The target was a DUF4843 domain-containing protein from Bacteroidales.

Target sequence: MKKMTIILSFLTCVLLSSTCEKDKDKHDLIMFTNNSSELIYVRGSWEYPDTAINFSNPALAGDFYKVAANTSDDPLRLQDTYEGRFEQFEKVMVFVFDAQVLETTPWDTVKAKYLVLKRYDLSLQDLESMNWTITYP

Starting nanobody, numbered sequentially: EVQLVESGGGLVQPGGSLRLSCAASGYINSDYIMGWYRQAPGKGREFVAAIDFIDRTSYADSVKGRFTISRDNSKNTVYLQMNSLRAEDTAVYYCAADHAWRRGSLYWGQGTQVTVSS

Folding the sequences together gives this model.
């Protein structure tokens, strides 16, 4: 961004809309990069510190939670902002599941045996330091 | 608590169209994913289509290009437009609501029968 834009942003956003600057400073998604060779499912939860799998099977929601091998996607998009959610919640948890396991194993077994490839427990500061991008593995 | 009521099922000839409706009673906040599922006799329940809180859609491969999910938030209602119907689309169609982020519940409607027969 140029110096003229920065100066205009200070004046214009103060006068016209804080949502212009807040939109640039606010985040409605976490980009998820799957650097593995496997199809995975990625689902978030605000139940921290309760680390149990308390949500429904991600494989039941079509493609919304899928992240293909060697690609990036946004399975963690919000209608509002993460900054707003962090006013109420300490951390967001991000669960990674192997797609073949999720598609072939009874959900109750997945939950009981905790068949999670990885879980991230992320604060707002964590996300800021990660540039709002999770890179799996 | 969410209650879901499907309507619009019926008997239709192959190549025909039907529009299913799912009226939700109770509060559906912006974190719910709404979906359609179907179950043919002797088979398990299978995913058909889903729509999230920012109107992104996902479809089973078997219905892509023929079915369209949509919603009207002012009526708290989700629709499934089914075109170019085939005999293999014969099933009980269920509406579902799922909270995308928190424990809550996966809510199911009672189902509506769709029969595609010549």
């Amino acid at each position: 961004m140029k110096k003229m834009t920065i100066i205009l942003s200070f004046l214009t956003c103060v006068l016209l809309s804080s949502t212009c600057e807040k939109d640039k400073d606010k985040h409605d998604l976490i980009m998820f990069t799957n650097n593995s060779s496997e199809l995975i499912y990625v689902r978030g939860s605000w139940e921290y510190p309760d680390t149990a799998i308390n949500f429904s099977n991600p494989a039941l929601a079509g493609d919304f939670y899928k992240v293909a091998a060697n690609t990036s996607d946004d399975p963690l998009r919000l209608q509002d902002t993460y900054e707003g959610r962090f006013e109420q919640f300490e951390k967001v948890m991000v669960f990674v599941f192997d797609a073949q396991v999720l598609e072939t194993t009874p959900w109750d077994t997945v939950k009981a045996k905790y068949l999670v490839l990885k879980r991230y427990d992320l604060s707002l500061q964590d996300l800021e330091s990660m540039n709002w991008t999770i890179t799996y593995p | 608590e969410v209650q879901l009521v499907e309507s619009g099922g019926g008997l239709v000839q192959p190549g025909g169209s039907l529009r299913l409706s799912c009226a939700a009673s109770g509060y559906i906040n912006s974190d719910y994913i709404m979906g359609w599922y179907r179950q043919a006799p002797g088979k398990g329940r299978e995913f058909v289509a889903a729509i999230d809180f920012i109107d992104r859609t996902s479809y089973a491969d078997s219905v892509k290009g023929r079915f369209t999910i949509s919603r009207d938030n002012s009526k708290n209602t989700v629709y499934l437009q089914m075109n170019s119907l085939r005999a293999e689309d014969t099933a009980v169609y269920y509406c579902a609501a799922d909270h995308a982020w928190r424990r809550g519940s996966l809510y199911w409607g009672q189902g509506t029968q769709v029969t595609v027969s010549s």

None of these binders was made or tested, so every structure and binding effect is a prediction.

## Candidate 1

With D to V at position 52, S to H at 58, D to E at 98 and A to Q at 100, the binder was predicted to hold the target far less firmly. Binder D52 and S58 had rested against target F64, while binder D98 and A100 had bonded to target R43. Bulkier side chains may have crowded these sites, but no reliable binding arrangement emerged to confirm this. The starting nanobody remained the working design.

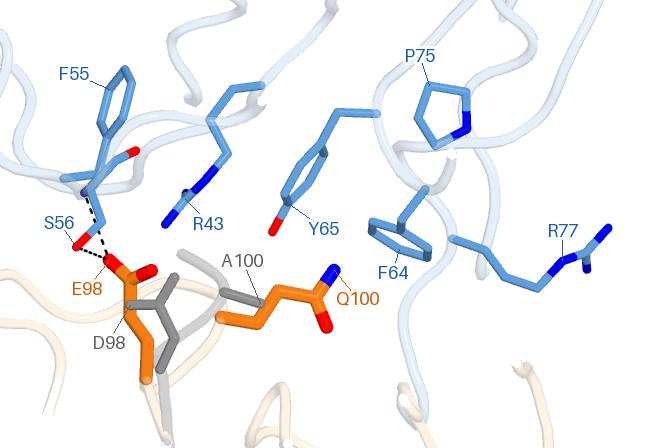
A to Q at 100 and D to E at 98 near target R43, S56 and Y65, with old side chains gray, new ones orange and target residues blue. Each close-up shows one of several predicted models, with close polar atoms joined by dashes; some don't hold up in repeat predictions, and the text doesn't count them.

## Candidate 2

The substitutions D to A at position 31, A to I at 50, W to G at 101 and R to K at 103 seemed highly unfavorable to predicted binding and were dropped. Binder D31 had formed a salt bridge with target R85, and binder W101 had lain across target G44 to W46 and L78. Glycine offers nothing in place of that large ring, a plausible cost, although the new complex was too uncertain to interpret.

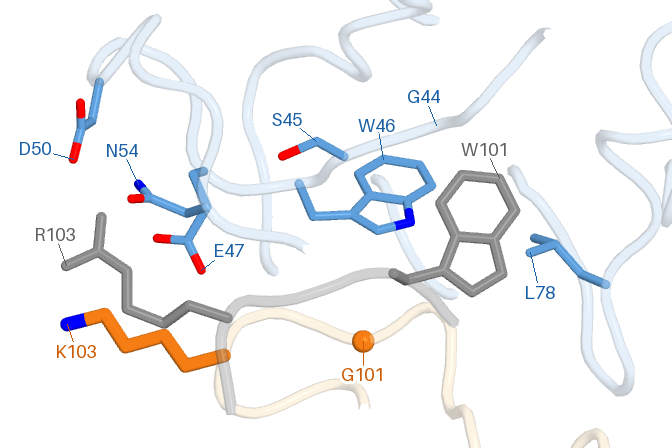
W to G at 101 and R to K at 103 near target W46, E47, D50 and L78.

## Candidate 3

Once the binder took on S to L at position 58 and R to L at 103, its modelled engagement was severely impaired, and neither was kept. Binder S58 had hydrogen-bonded to the backbone of target D63, and binder R103 had paired with target E47 and D50. Leucine's side chain cannot make polar bonds, which may explain why the candidate found no convincing placement.

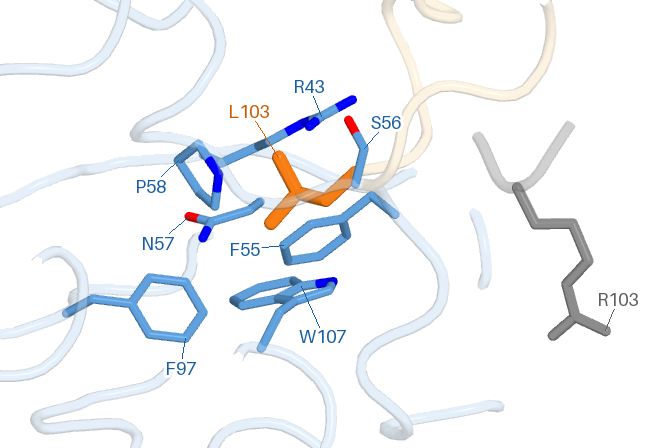
R to L at 103, overlaid on the earlier design's pose, with target R43, F55 and S56.

## Candidate 4

After I to P at position 51, F to L at 53, I to M at 54 and T to D at 57, the binder showed a large loss in predicted affinity and was set aside. Binder F53 and I54 had leaned on target R77, whereas binder I51 and T57 only grazed target F64. Proline might have distorted the strand entering CDR2, the second binding loop, but the new contacts could not be established.

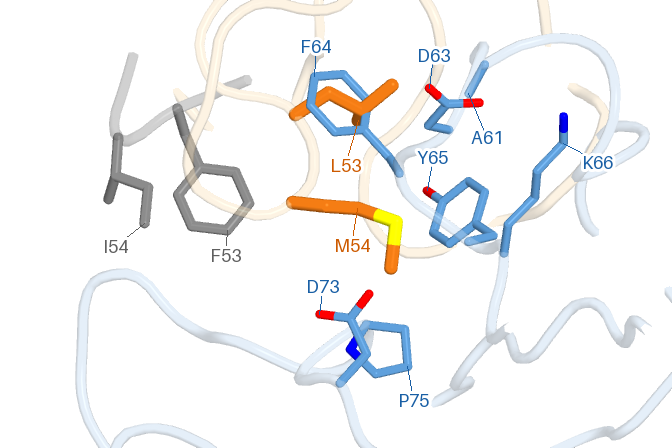
I to M at 54 and F to L at 53, overlaid on the earlier design's pose, with target D63, F64 and Y65.

## Candidate 5

With R to L at position 56 and A to V at 100, the binder was expected to grip much more weakly, so the working design stood. Binder R56 had formed a salt bridge with target D74, and the backbone of binder A100 had bonded to target R43. Removing the charge or adding a branched side chain could each have hurt, and no dependable structure distinguished them.

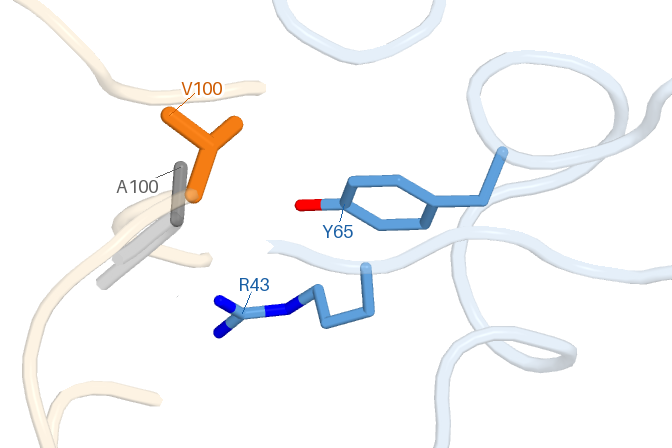
A to V at 100 beside target R43 and Y65.

## Candidate 6

S to N at position 58 and S to D at 105 together appeared favorable to predicted binding, and this became the working design. Binder N58 kept the hydrogen bond to target D63's backbone and added one to target A61's, as an amide's longer reach allows. Binder D105 only brushed target S56.

Elsewhere in CDR3, binder W101 gained a backbone bond with target W46, and R102 engaged target R43 and E47, while binder D98 lost its salt bridge to target R43. The gain may have come from this loop resettling as much as from either new side chain.

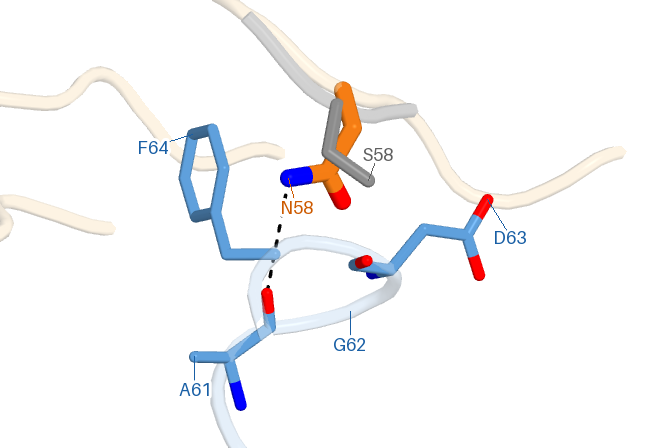
S to N at 58 beside target A61, G62, D63 and F64.

## Candidate 7

When the binder took on I to V at position 33, D to Y at 52, F to Q at 53 and G to A at 104, its computed engagement was badly impaired, and all were discarded. Binder I33 and D52 had packed against target F64, and binder G104 had bonded backbone to backbone with target N54 and S56. Such close approaches may leave little room for tyrosine or even alanine, though the resulting complex was unresolved.

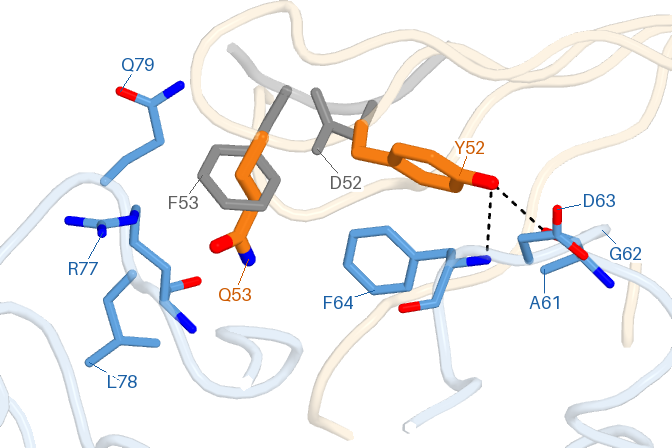
F to Q at 53 and D to Y at 52 near target F64, R77, L78 and Q79.

## Candidate 8

After I to A at position 33, A to P at 50, I to V at 51 and D to N at 105, predicted affinity fell far below the working design's, and none was retained. Binder I33 had covered target F64 and Y65, with binder A50 also against that phenylalanine. No trustworthy arrangement was found; alanine probably covered less of these rings, and proline may have strained the binder's strand.

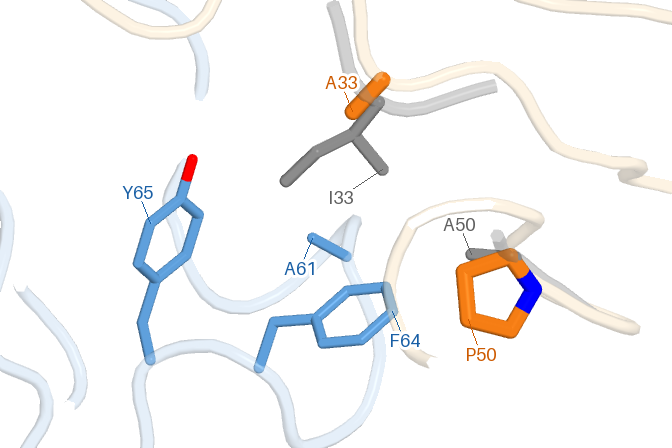
I to A at 33 and A to P at 50, overlaid on the earlier design's pose, with target A61, F64 and Y65.

## Candidate 9

With G to R at position 104 and D to E at 105, the binder was modelled as holding on far less firmly, and the pair was dropped. Binder R104 lost glycine's backbone bonds to target N54 and S56, while binder E105 made no lasting contact. The backbone bonds from binder W101 and R102 to target W46 and R43 also vanished, suggesting that arginine disturbed a loop shape that glycine allowed.

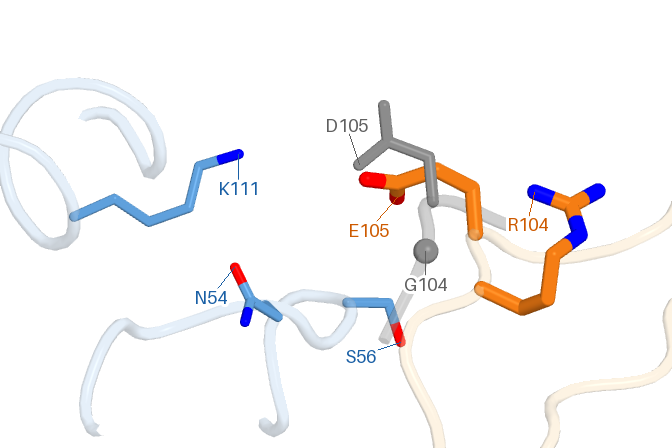
G to R at 104 and D to E at 105 near target N54, S56 and K111.

## Candidate 10

I to D at position 51 and R to L at 102 seemed unfavorable to predicted binding and were not kept. Binder position 51 still only skimmed target F64. Binder L102 preserved the backbone bond to target R43 but lost arginine's salt bridge with target E47 and packing on F89. Binder F53 also left target L78 and Q79, so the cost may have arisen in either loop.

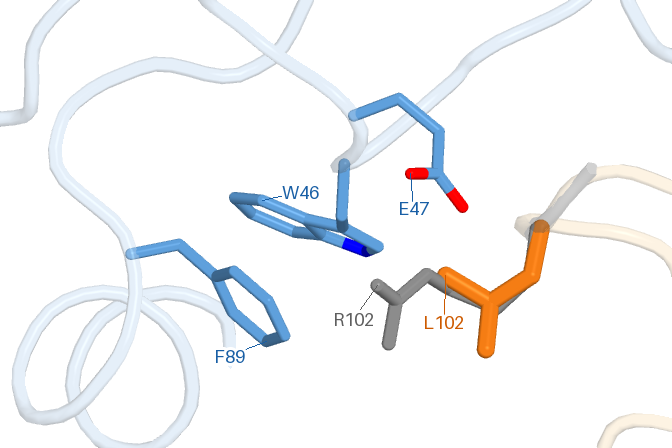
R to L at 102 near target W46, E47 and F89.

## Candidate 11

Given R to N at position 56 and L to Q at 106, the binder's expected engagement was greatly impaired, leaving the working design unchanged. Binder R56 had sat near the like-charged target R77, and binder L106 had packed on target S56 and L60. Any relief of repulsion was perhaps outweighed by placing polar glutamine against leucine, but the complex was too uncertain to say.

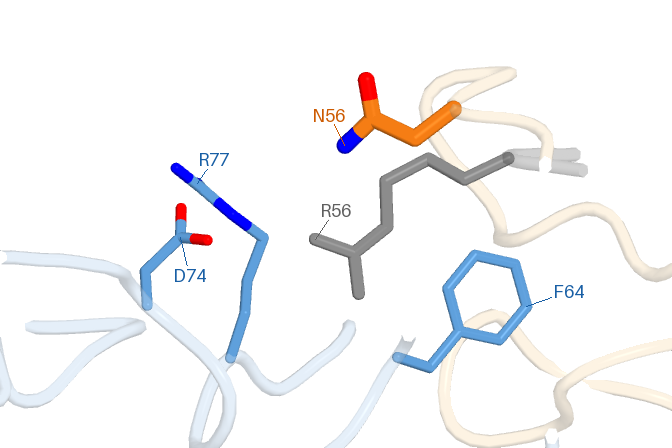
R to N at 56 near target F64, D74 and R77.

## Candidate 12

After S to D at position 30, I to E at 54, N to G at 58 and R to P at 103, the binder suffered a large predicted affinity loss and was set aside. Binder E54 gained a salt bridge with target R77 but approached the like-charged target D28. Binder G58 lost its bonds to target A61 and D63, and binder P103 lost those to target E47 and D50. Proline lacks a backbone NH, which may have helped loosen CDR3.

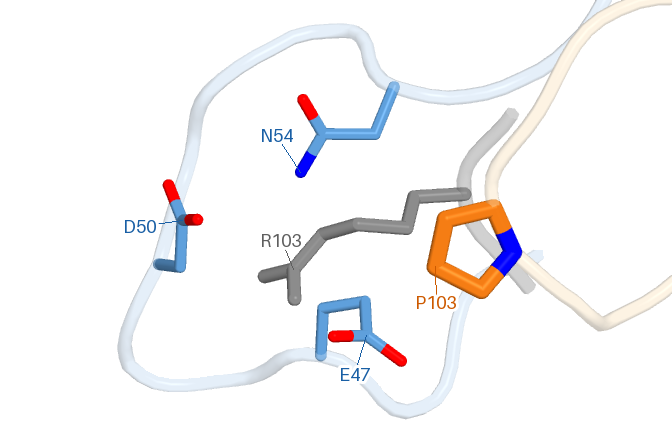
R to P at 103 beside target E47, D50 and N54.

## Candidate 13

With F to P at position 53 and N to S at 58, the binder was predicted to hold the target more firmly and became the working design. Binder P53 gave up phenylalanine's packing on target R77 to Q79, while neighboring I54 picked up target Q79. The restored binder S58 bonded to target D63 but no longer A61. These thinner contacts did not explain the gain, though proline may have stiffened CDR2 usefully.

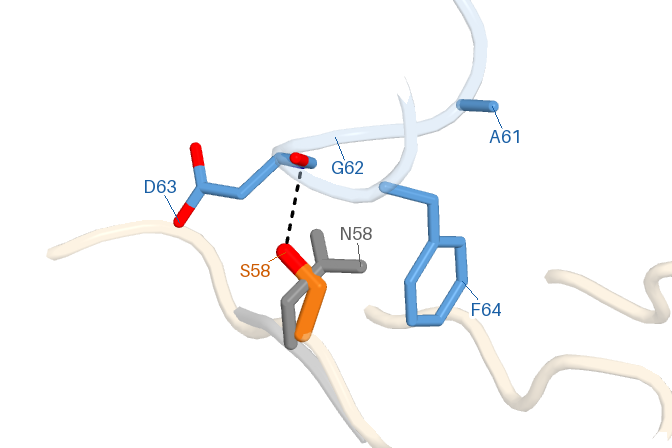
N to S at 58 beside target A61, G62, D63 and F64.

## Candidate 14

D to Q at position 31, T to I at 57, R to Y at 102 and G to N at 104 appeared strongly unfavorable to computed binding and were dropped. Binder Q31 lost the salt bridge to target R85. Binder Y102 hydrogen-bonded to that arginine but surrendered its bonds to target R43 and E47. Binder N104 lost the backbone pairing with target N54 and S56, again suggesting a need for glycine.

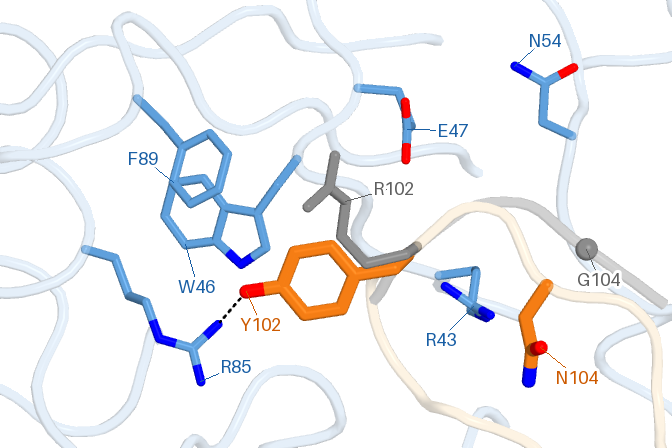
R to Y at 102 and G to N at 104 near target R43, W46, E47, N54 and R85.

## Candidate 15

When the binder took on D to L at position 98, W to Y at 101, R to S at 103 and L to P at 106, its predicted engagement was enhanced, and all were kept. Binder L98 traded a hydrogen bond with target S56 for nonpolar packing on target L60 and A61. Binder Y101 left target W46 to lie against L78, Q79 and R85, bonding to Q79's backbone. Binder P106 still touched target S56.

Binder S103 hydrogen-bonded to target E47 without arginine's salt bridges, and binder D31 lost its bridge to target R85. Better packing plausibly outweighed those charge pairs, though no substitution could be credited alone.

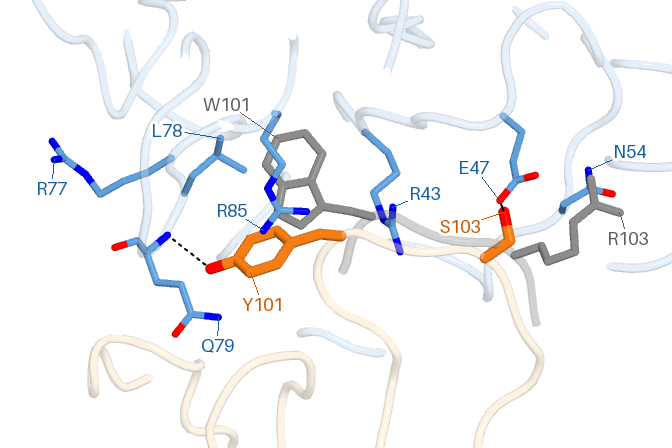
W to Y at 101 and R to S at 103 near target E47, N54, L78, Q79 and R85.

## What the target favored

Candidate 15 was the best overall, with a confidently modelled interface and far better predicted binding than the start. It carried P53, L98, Y101, S103, D105 and P106.

Final sequence: EVQLVESGGGLVQPGGSLRLSCAASGYINSDYIMGWYRQAPGKGREFVAAIDPIDRTSYADSVKGRFTISRDNSKNTVYLQMNSLRAEDTAVYYCAALHAYRSGDPYWGQGTQVTVSS

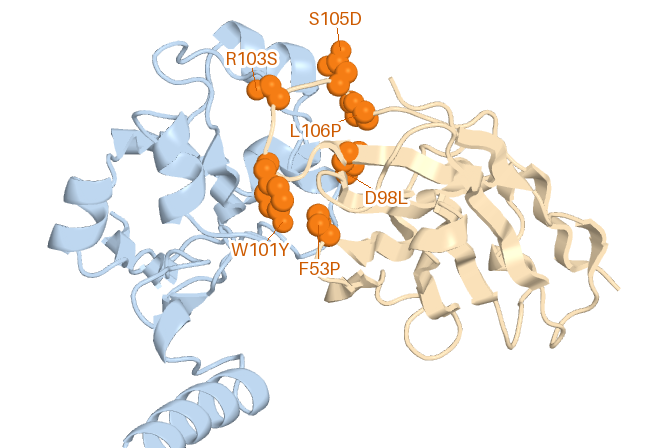
The final complex, with the target pale blue, the binder pale orange and side chains differing from the start as orange spheres.

The predictions favored nonpolar cover over target L60 to Y65, supplied by binder I33, Y37, F47 and L98. Beside target F64, they favored compact D52 and a small hydrogen-bonding residue, serine or asparagine, at binder position 58. Binder P53, I54 and an aromatic residue at 101 covered target R77 to Q79, while binder R56 paired with target D74.

In CDR3, the predictions favored backbone bonds from binder H99 and R102 to target R43, a side-chain hydrogen-bond donor at 103 for target E47, and glycine at 104 against target N54. They argued against replacing binder G104 or R102, shrinking I33, enlarging A100 or putting bulky residues at 58. Because substitutions always came in groups, each preference remained an inference.